Mutational analysis of a nanobody designed against a bacterial SnoaL-like domain

The starting design was a 117-residue nanobody, modelled with all three CDR loops against a largely helical face of a bacterial SnoaL-like domain-containing protein. All structures and binding outcomes were computed, and none was tested experimentally. Residues are numbered sequentially along each chain, not by an antibody scheme.

Target: MKTPLEVTQTIYQLFSEGNLAGFIDLCHEDIHWVVNGPADLKKCQSYRGKQGVQQFLDILGETWTFSSFNPKEFIVQGDTVVALGEESGKDISRDQPFYNRWAHIFTIENGRLVQFREFLCCWFGEEKAPDMNWSTMH

Starting design: QVQLVESGGGLVQAGDSLRLSCAASGRISFPWRMGWFRQAPGKERERVASINVLFGKADYADSVKGRFTISRDNAKRTLYLQMNTLKPEDTAVYYCAAISSDGGPYWGQGTQVTVSS

The two are predicted to dock like this:
């Protein structure tokens, strides 16, 4: 049986390859999928079940394209995996570039994703993300 | 009901260019790939080009590499096939397809491309 981390890494691989049938097959039938972020982003809502995940993927594909998508750090505690990362691309609906930093929280049970929570910080157009330079903190 | 509608076909001479377009009437489920296929008389339908929708990554049959370009206009939500340096062997009915996670491809009705020497 794959570990929670291995399941999470497989999900990212399937997503980046566009193998959405394989991605959805790793979801539990009763999955709860939540995207938290700016209220005016259509994808930022709650989704239930595999059909809900399909709805999320439809919204994502219709509104966004990616230039980069980078899970950077993983924190594992029991059945929970937190992935911290960033992404960039174009918001098709606004015709603007984006840069996002995110946390993805995966809850894995018996090799299947049962809960996904995303927390997004978004910058559009010429907005700039804050500098995270630790040398300015004493 | 979802239908894919192709346009831009026609009769041209060898060496000419054509651009095919594909639009949906209605809404399809999120397709993880879209593509162009073609079928010449007496032959089986073959893949010409496909594109990964989220990342914009294209893949081509060897016979069309360097001559054909697949693209998607995100604002118009339209799939294109730019066909340059056309050859008589490119003569076929060209079909737009969208492949979703829930099964078999959605197909258009096709558009005829005829390349005379």
């Amino acid at each position: 049986m794959k570990t929670p981390l291995e399941v999470t890494q497989t999900i990212y691989q399937l997503f980046s390859e566009g193998n959405l049938a394989g991605f959805i097959d790793l979801c539990h039938e009763d999955i709860h999928w939540v995207v938290n972020g700016p209220a005016d982003l259509k994808k930022c809502q709650s989704y239930r079940g595999k059909q809900g995940v399909q709805q999320f993927l439809d919204i994502l594909g219709e509104t966004w394209t990616f230039s980069s998508f980078n899970p950077k750090e993983f924190i594992v505690q029991g059945d929970t995996v937190v992935a911290l990362g960033e992404e960039s691309g174009k918001d098709i609906s606004r015709d603007q570039p984006f840069y996002n930093r995110w946390a993805h929280i995966f809850t894995i049970e018996n090799g299947r994703l049962v809960q996904f929570r995303e927390f997004l910080c978004c910058w559009f157009g010429e907005e700039k993300a804050p500098d995270m330079n630790w040398s300015t903190m004493h | 009901q979802v239908q894919l509608v192709e346009s831009g076909g026609g009769l041209v001479q060898a060496g000419d260019s054509l651009r095919l377009s594909c639009a949906a009437s209605g809404r399809i489920s999120f397709p993880w790939r879209m593509g162009w296929f073609r079928q010449a008389p007496g032959k089986e339908r073959e893949r010409v080009a496909s594109i990964n929708v989220l990342f914009g990554k294209a893949d081509y049959a060897d016979s069309v590499k360097g001559r054909f370009t697949i693209s998607r206009d995100n604002a118009k939500r339209t799939l294109y096939l730019q066909m340059n340096t056309l050859k008589p062997e490119d003569t076929a009915v060209y079909y737009c397809a969208a492949i979703s996670s829930d099964g078999g491809p959605y197909w258009g009705q096709g558009t005829q491309v005829t390349v005379s020497s």

In CDR1, F30 lay against target D58 and G61, its backbone hydrogen-bonded to D58, while W32 covered target G18, N19 and L20. In CDR2, L54 touched target F15, L60 and F66 and paired its backbone with that of F66, and F55 met target F15, S16, F66 and F69. S101 in CDR3 contacted target L20 and hydrogen-bonded to target Q54. From the framework, N74 rested on target I92 and R77 formed a salt bridge with target E62. Mutations below are all in the nanobody, and each variant was built on and compared with the best design so far.

L54A was a loser for predicted binding. Leucine had reached target F15, L60 and F66, whereas the alanine variant could not be placed reliably. A methyl group was probably too small to fill this hydrophobic patch.

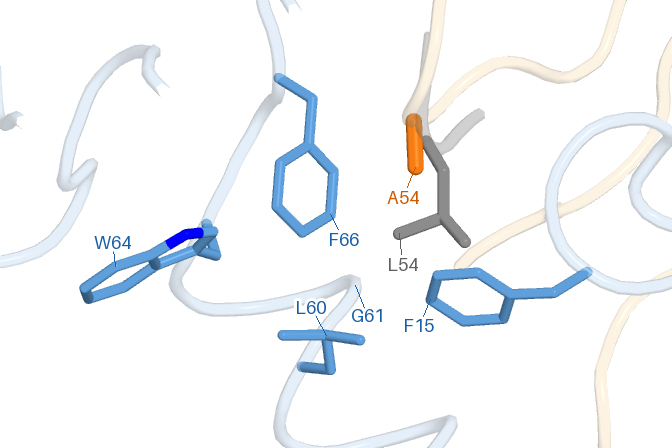
L54A near target F15, L60 and F66, with the old side chain in gray, the new one in orange and target residues in blue. Dashes in these pictures mark polar contacts in a single prediction; the text follows the consensus of the predictions, so the two can differ.

N52L, in CDR2, tended to improve modelled binding and was carried forward. Asparagine had only grazed target S16, E17 and G18, but leucine settled against E17, perhaps using the nonpolar stem of the glutamate.

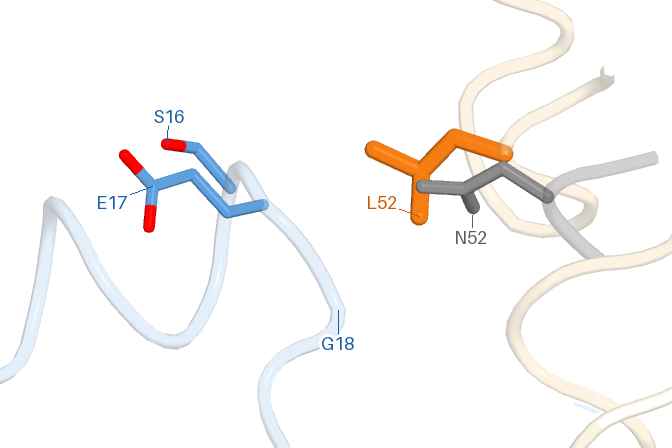
N52L beside target S16, E17 and G18.

S29D+L54E+G56N was predicted to bind far more loosely. No dependable pose remained, where S29 had hydrogen-bonded to target D58, L54 had filled the hydrophobic patch and G56 had made no lasting contact. A carboxylate beside D58 and another among nonpolar side chains could both be costly, but their effects were not separated.

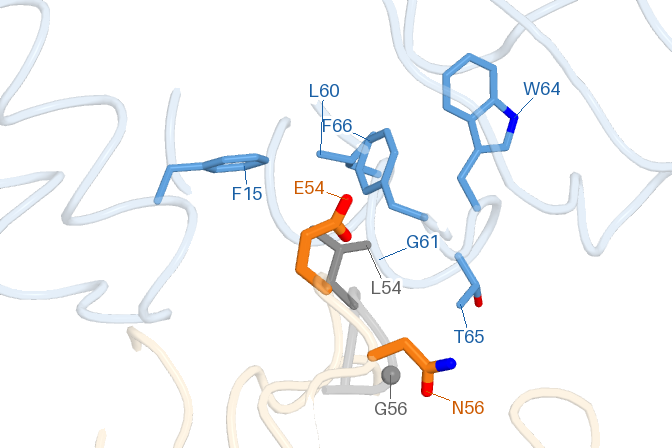
L54E and G56N, overlaid on the earlier pose, near target F15, L60 and F66.

With F55M, computed target engagement was greatly reduced. The ring had contacted target F15, S16, F66 and F69, and methionine yielded no convincing complex. Hydrophobicity alone seemed insufficient in this aromatic cluster.

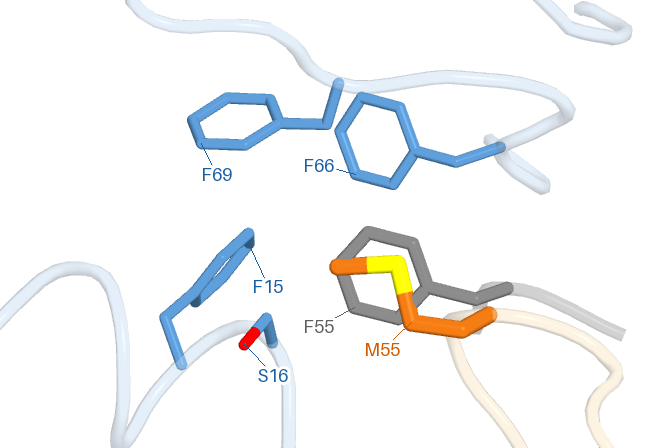
F55M among target F15, S16, F66 and F69.

F55E came out as a heavy loser for predicted binding. It also left the pose uncertain, plausibly because it removed the ring and brought a negative charge to the target's phenylalanines.

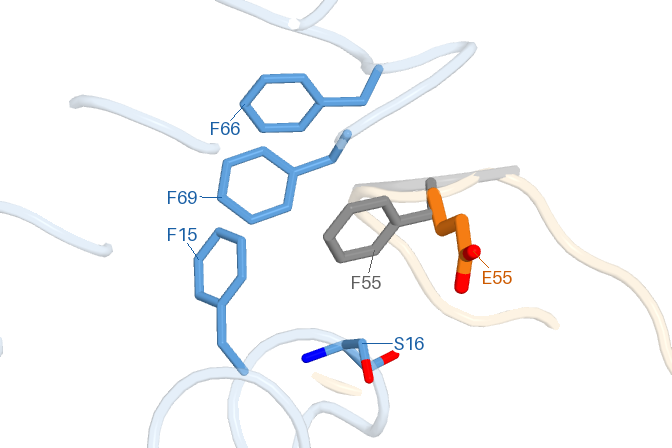
F55E, overlaid on the earlier pose, with target F15, S16, F66 and F69.

R33F, in CDR1, worsened modelled binding sharply. Arginine had donated a hydrogen bond to the backbone of target E17, which phenylalanine cannot do. That loss may explain why no reliable pose emerged.

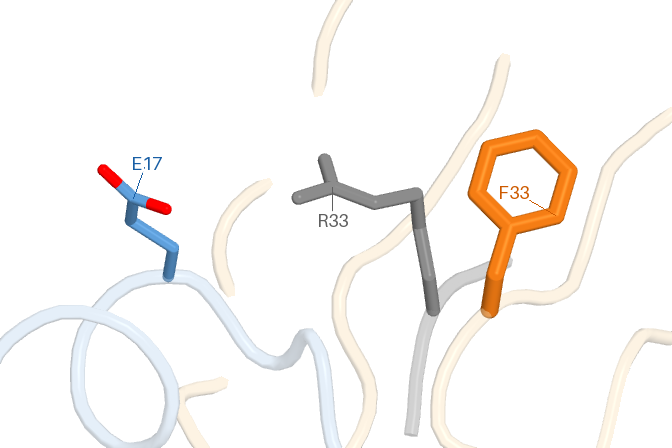
R33F next to target E17.

S101T was likely a tighter binder in the model and was adopted. In the preceding design, serine hydrogen-bonded to target D58. Threonine kept that bond, added one from its backbone to target Q54, and packed against target L20, Q54, L57 and D58. Its extra methyl group apparently supplied enough packing to outweigh a lost hydrogen bond between framework N74 and target T65.

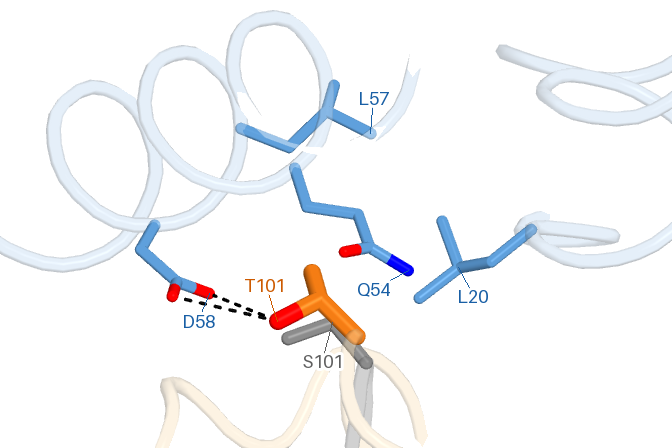
S101T with target L20, Q54, L57 and D58.

For K57R+A58T+G103L, predicted engagement was reduced. None of the original residues had held a steady contact, and among the replacements only R57 brushed the target, at S16 and E17. Meanwhile, T101 lost its backbone bond to target Q54, a possible cause that could not be traced to one mutation.

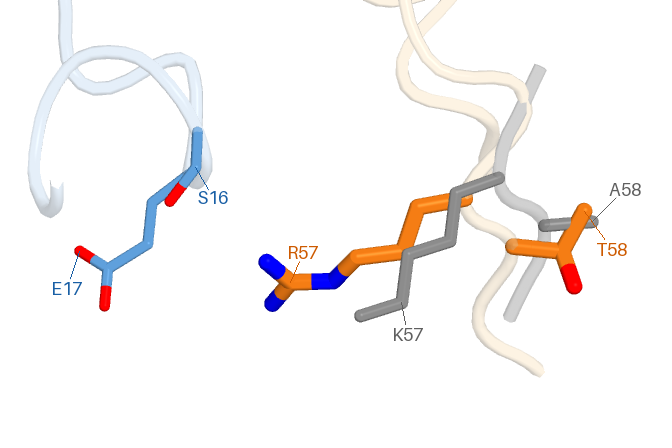
K57R and A58T, with target S16 and E17.

I28T+G103L+G104S was a winner for predicted binding, and all three mutations were kept. Positions 28 and 104 made no lasting contact before or after, but this time L103 reached target L20 and A21. Leucine suits that nonpolar surface, although its lack of contact in the previous variant suggested a dependence on the accompanying mutations, and it could not be credited alone.

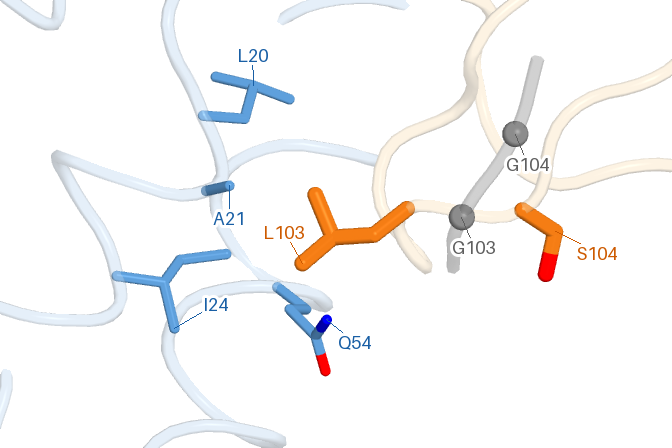
G103L and G104S near target L20, A21, I24 and Q54.

The reversion T101S tended to weaken modelled binding. Serine preserved the hydrogen bonds to target Q54 and D58 and packed on Q54, but gave up threonine's packing on target L20, L57 and D58. A new bond from S29 to target D58 did not compensate, supporting a role for the methyl group.

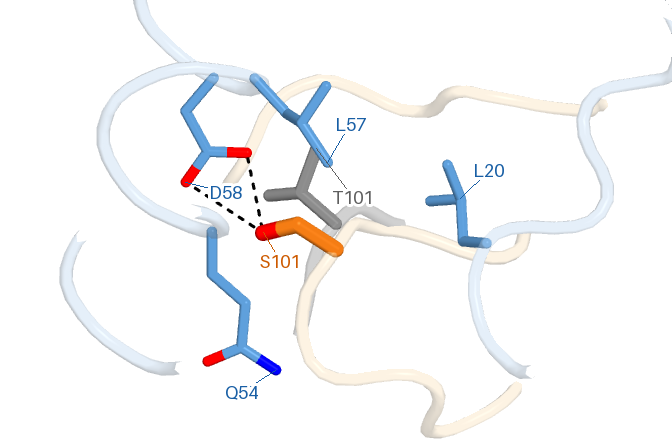
T101S with target L20, Q54, L57 and D58.

F55K was expected to bind much more loosely. Phenylalanine had been seated on target F15, S16 and F66, and with lysine no trustworthy pose was found. A positive charge appeared no better suited here than a negative one.

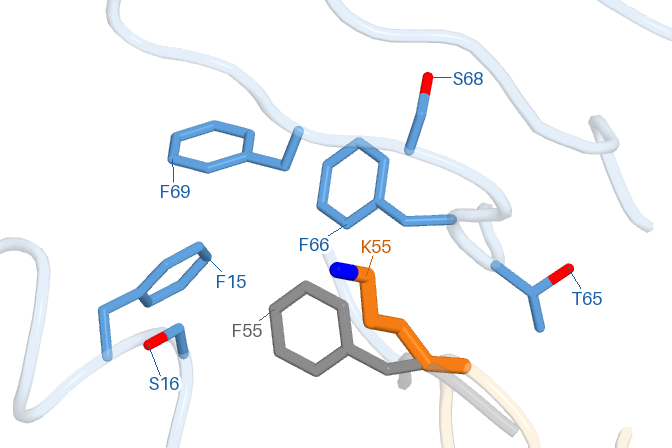
F55K, overlaid on the earlier pose, near target F15, S16, F66 and F69.

With F55W+T101S+L103Y, computed engagement fell steeply. Tryptophan retained the contacts with target F15, S16 and F66 and added F69. However, S101 lost threonine's hydrogen bonds and only skimmed target L20, while Y103 lost leucine's hold on target L20 and A21. The weakened CDR3 contacts offered an explanation, leaving the effect of tryptophan itself unresolved.

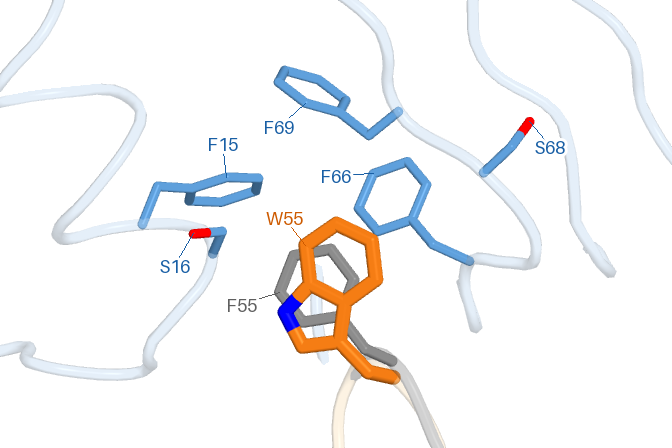
F55W with target F15, S16, F66 and F69.

L52R lost by a wide margin in predicted binding. Leucine had lain against target E17 and G18; arginine kept the E17 contact and hydrogen-bonded to the backbone of target S16. The contacts did not explain so large a drop, though confining a long, charged side chain may have cost more than the bond returned.

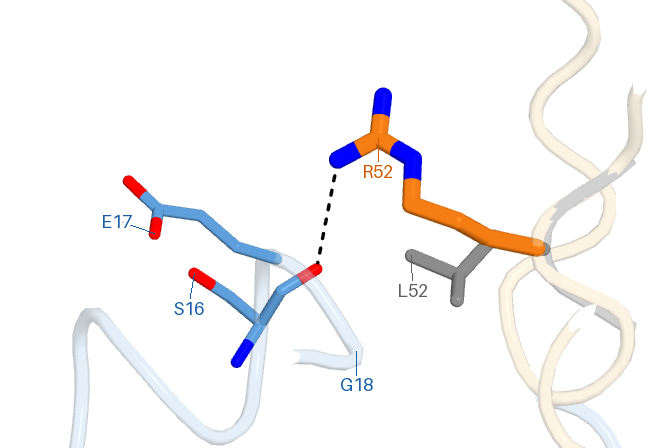
L52R beside target S16, E17 and G18.

L52R+L54A+F55Y made modelled binding much worse. It replaced the CDR2 side chains covering target F15 to G18, L60 and F66, and gave no credible pose. Because L52R and L54A had each been unfavorable alone, little could be inferred about tyrosine.

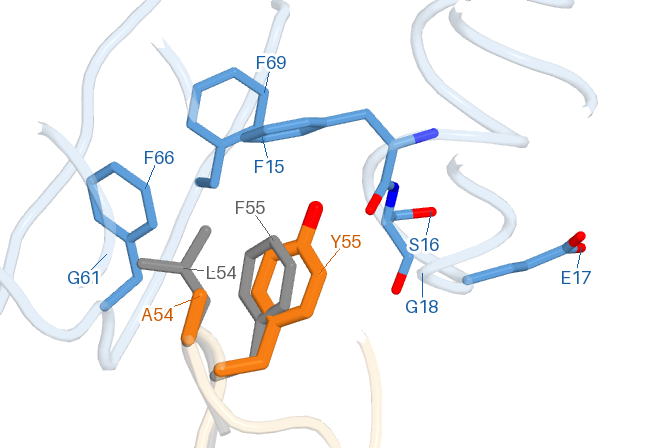
F55Y and L54A, overlaid on the earlier pose, near target F15, G61, F66 and F69.

D102I, in CDR3, was likely a far looser binder by prediction. Isoleucine packed on target Q54, which aspartate had scarcely reached. However, T101 lost its backbone bond to Q54 and its contact with target L57, and F30 lost contact with target E62. The local gain seemed to come at the expense of loop positioning.

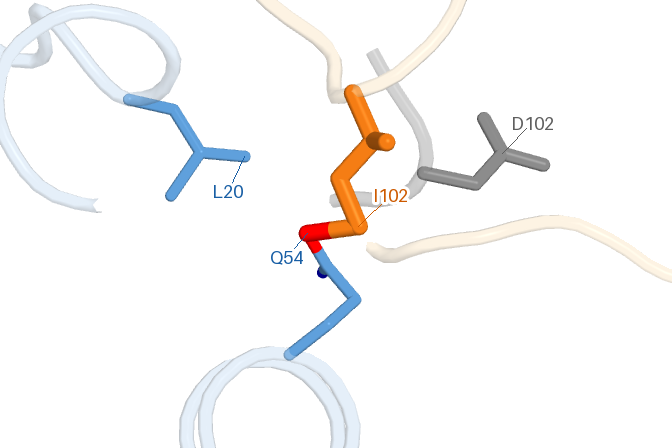
D102I near target L20 and Q54.

With P105T, predicted engagement improved, and the mutation was retained. Neither residue made steady contact with the target, so the contacts offered no explanation. Removing proline may have let CDR3 adopt a more suitable backbone shape.

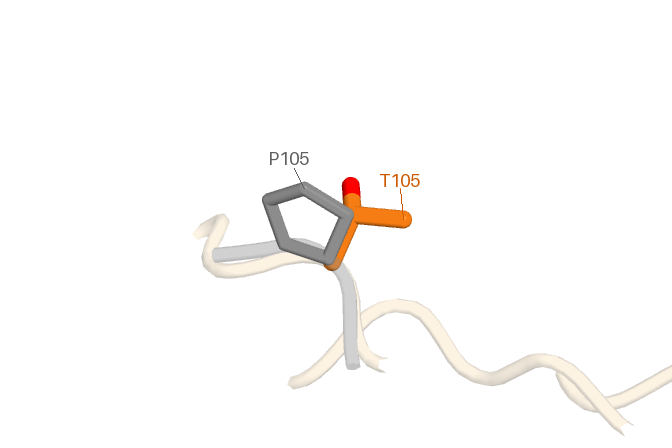
P105T, with no target residue close enough to be drawn.

S100G was about neutral for predicted binding and was not carried forward. Serine and glycine both touched target L20 only marginally. T101 lost its packing on target D58, with little apparent consequence.

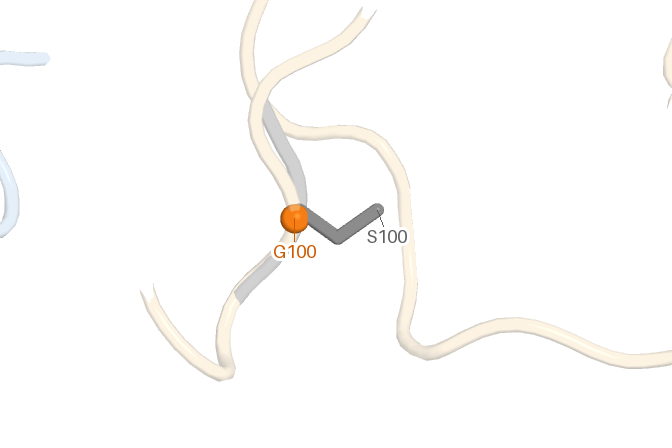
S100G, with no target residue close enough to be drawn.

L54I+F55I+D102T worsened modelled binding greatly. I54 kept the backbone pairing and contacts with target L60 and F66, but exchanged target F15 for G61. I55 touched only target F66, and L52 came away from target E17. T102, like aspartate, merely grazed target Q54. The loss of F15 contact from both CDR2 positions was a plausible cause, although no mutation was isolated.

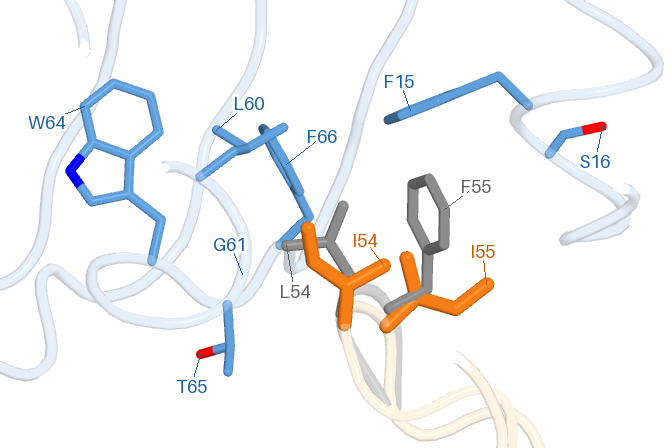
L54I and F55I near target F15, S16, L60, G61 and F66.

The best design overall carried I28T+N52L+S101T+G103L+G104S+P105T. It had a confidently modelled interface and was predicted to bind far better than the starting design.

Final design: QVQLVESGGGLVQAGDSLRLSCAASGRTSFPWRMGWFRQAPGKERERVASILVLFGKADYADSVKGRFTISRDNAKRTLYLQMNTLKPEDTAVYYCAAISTDLSTYWGQGTQVTVSS

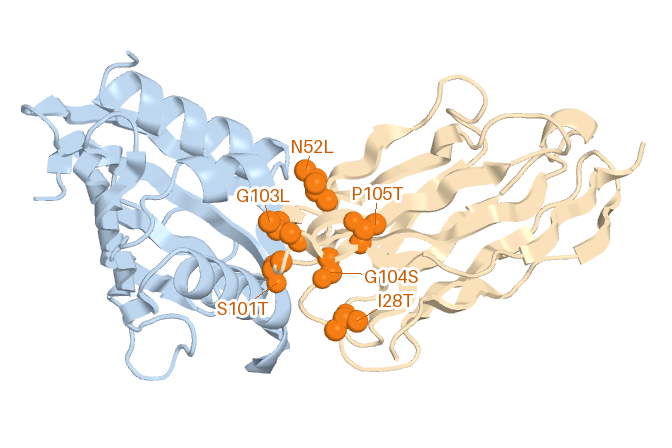
The final complex, with the target in pale blue, the nanobody in pale orange and side chains differing from the start as orange spheres.

The predictions favored a hydrophobic CDR2 anchor, with leucine at 54 and phenylalanine at 55 covering target F15, L60 and F66, and leucine at 52 against target E17 and G18. In CDR1, they favored arginine at 33 for its bond to the target E17 backbone. F30, W32 and the R77 salt bridge to target E62 persisted but were never varied. In CDR3, they favored threonine at 101, which combined hydrogen bonds to target Q54 and D58 with packing on target L20 and L57. Threonine was also preferred to proline at 105, and leucine at 103 covered target L20 and A21 as part of a favorable combination. The predictions argued against shrinking L54, replacing the F55 ring with a flexible or charged side chain, placing arginine at 52, and adding a contact at 102 at the cost of those made by T101.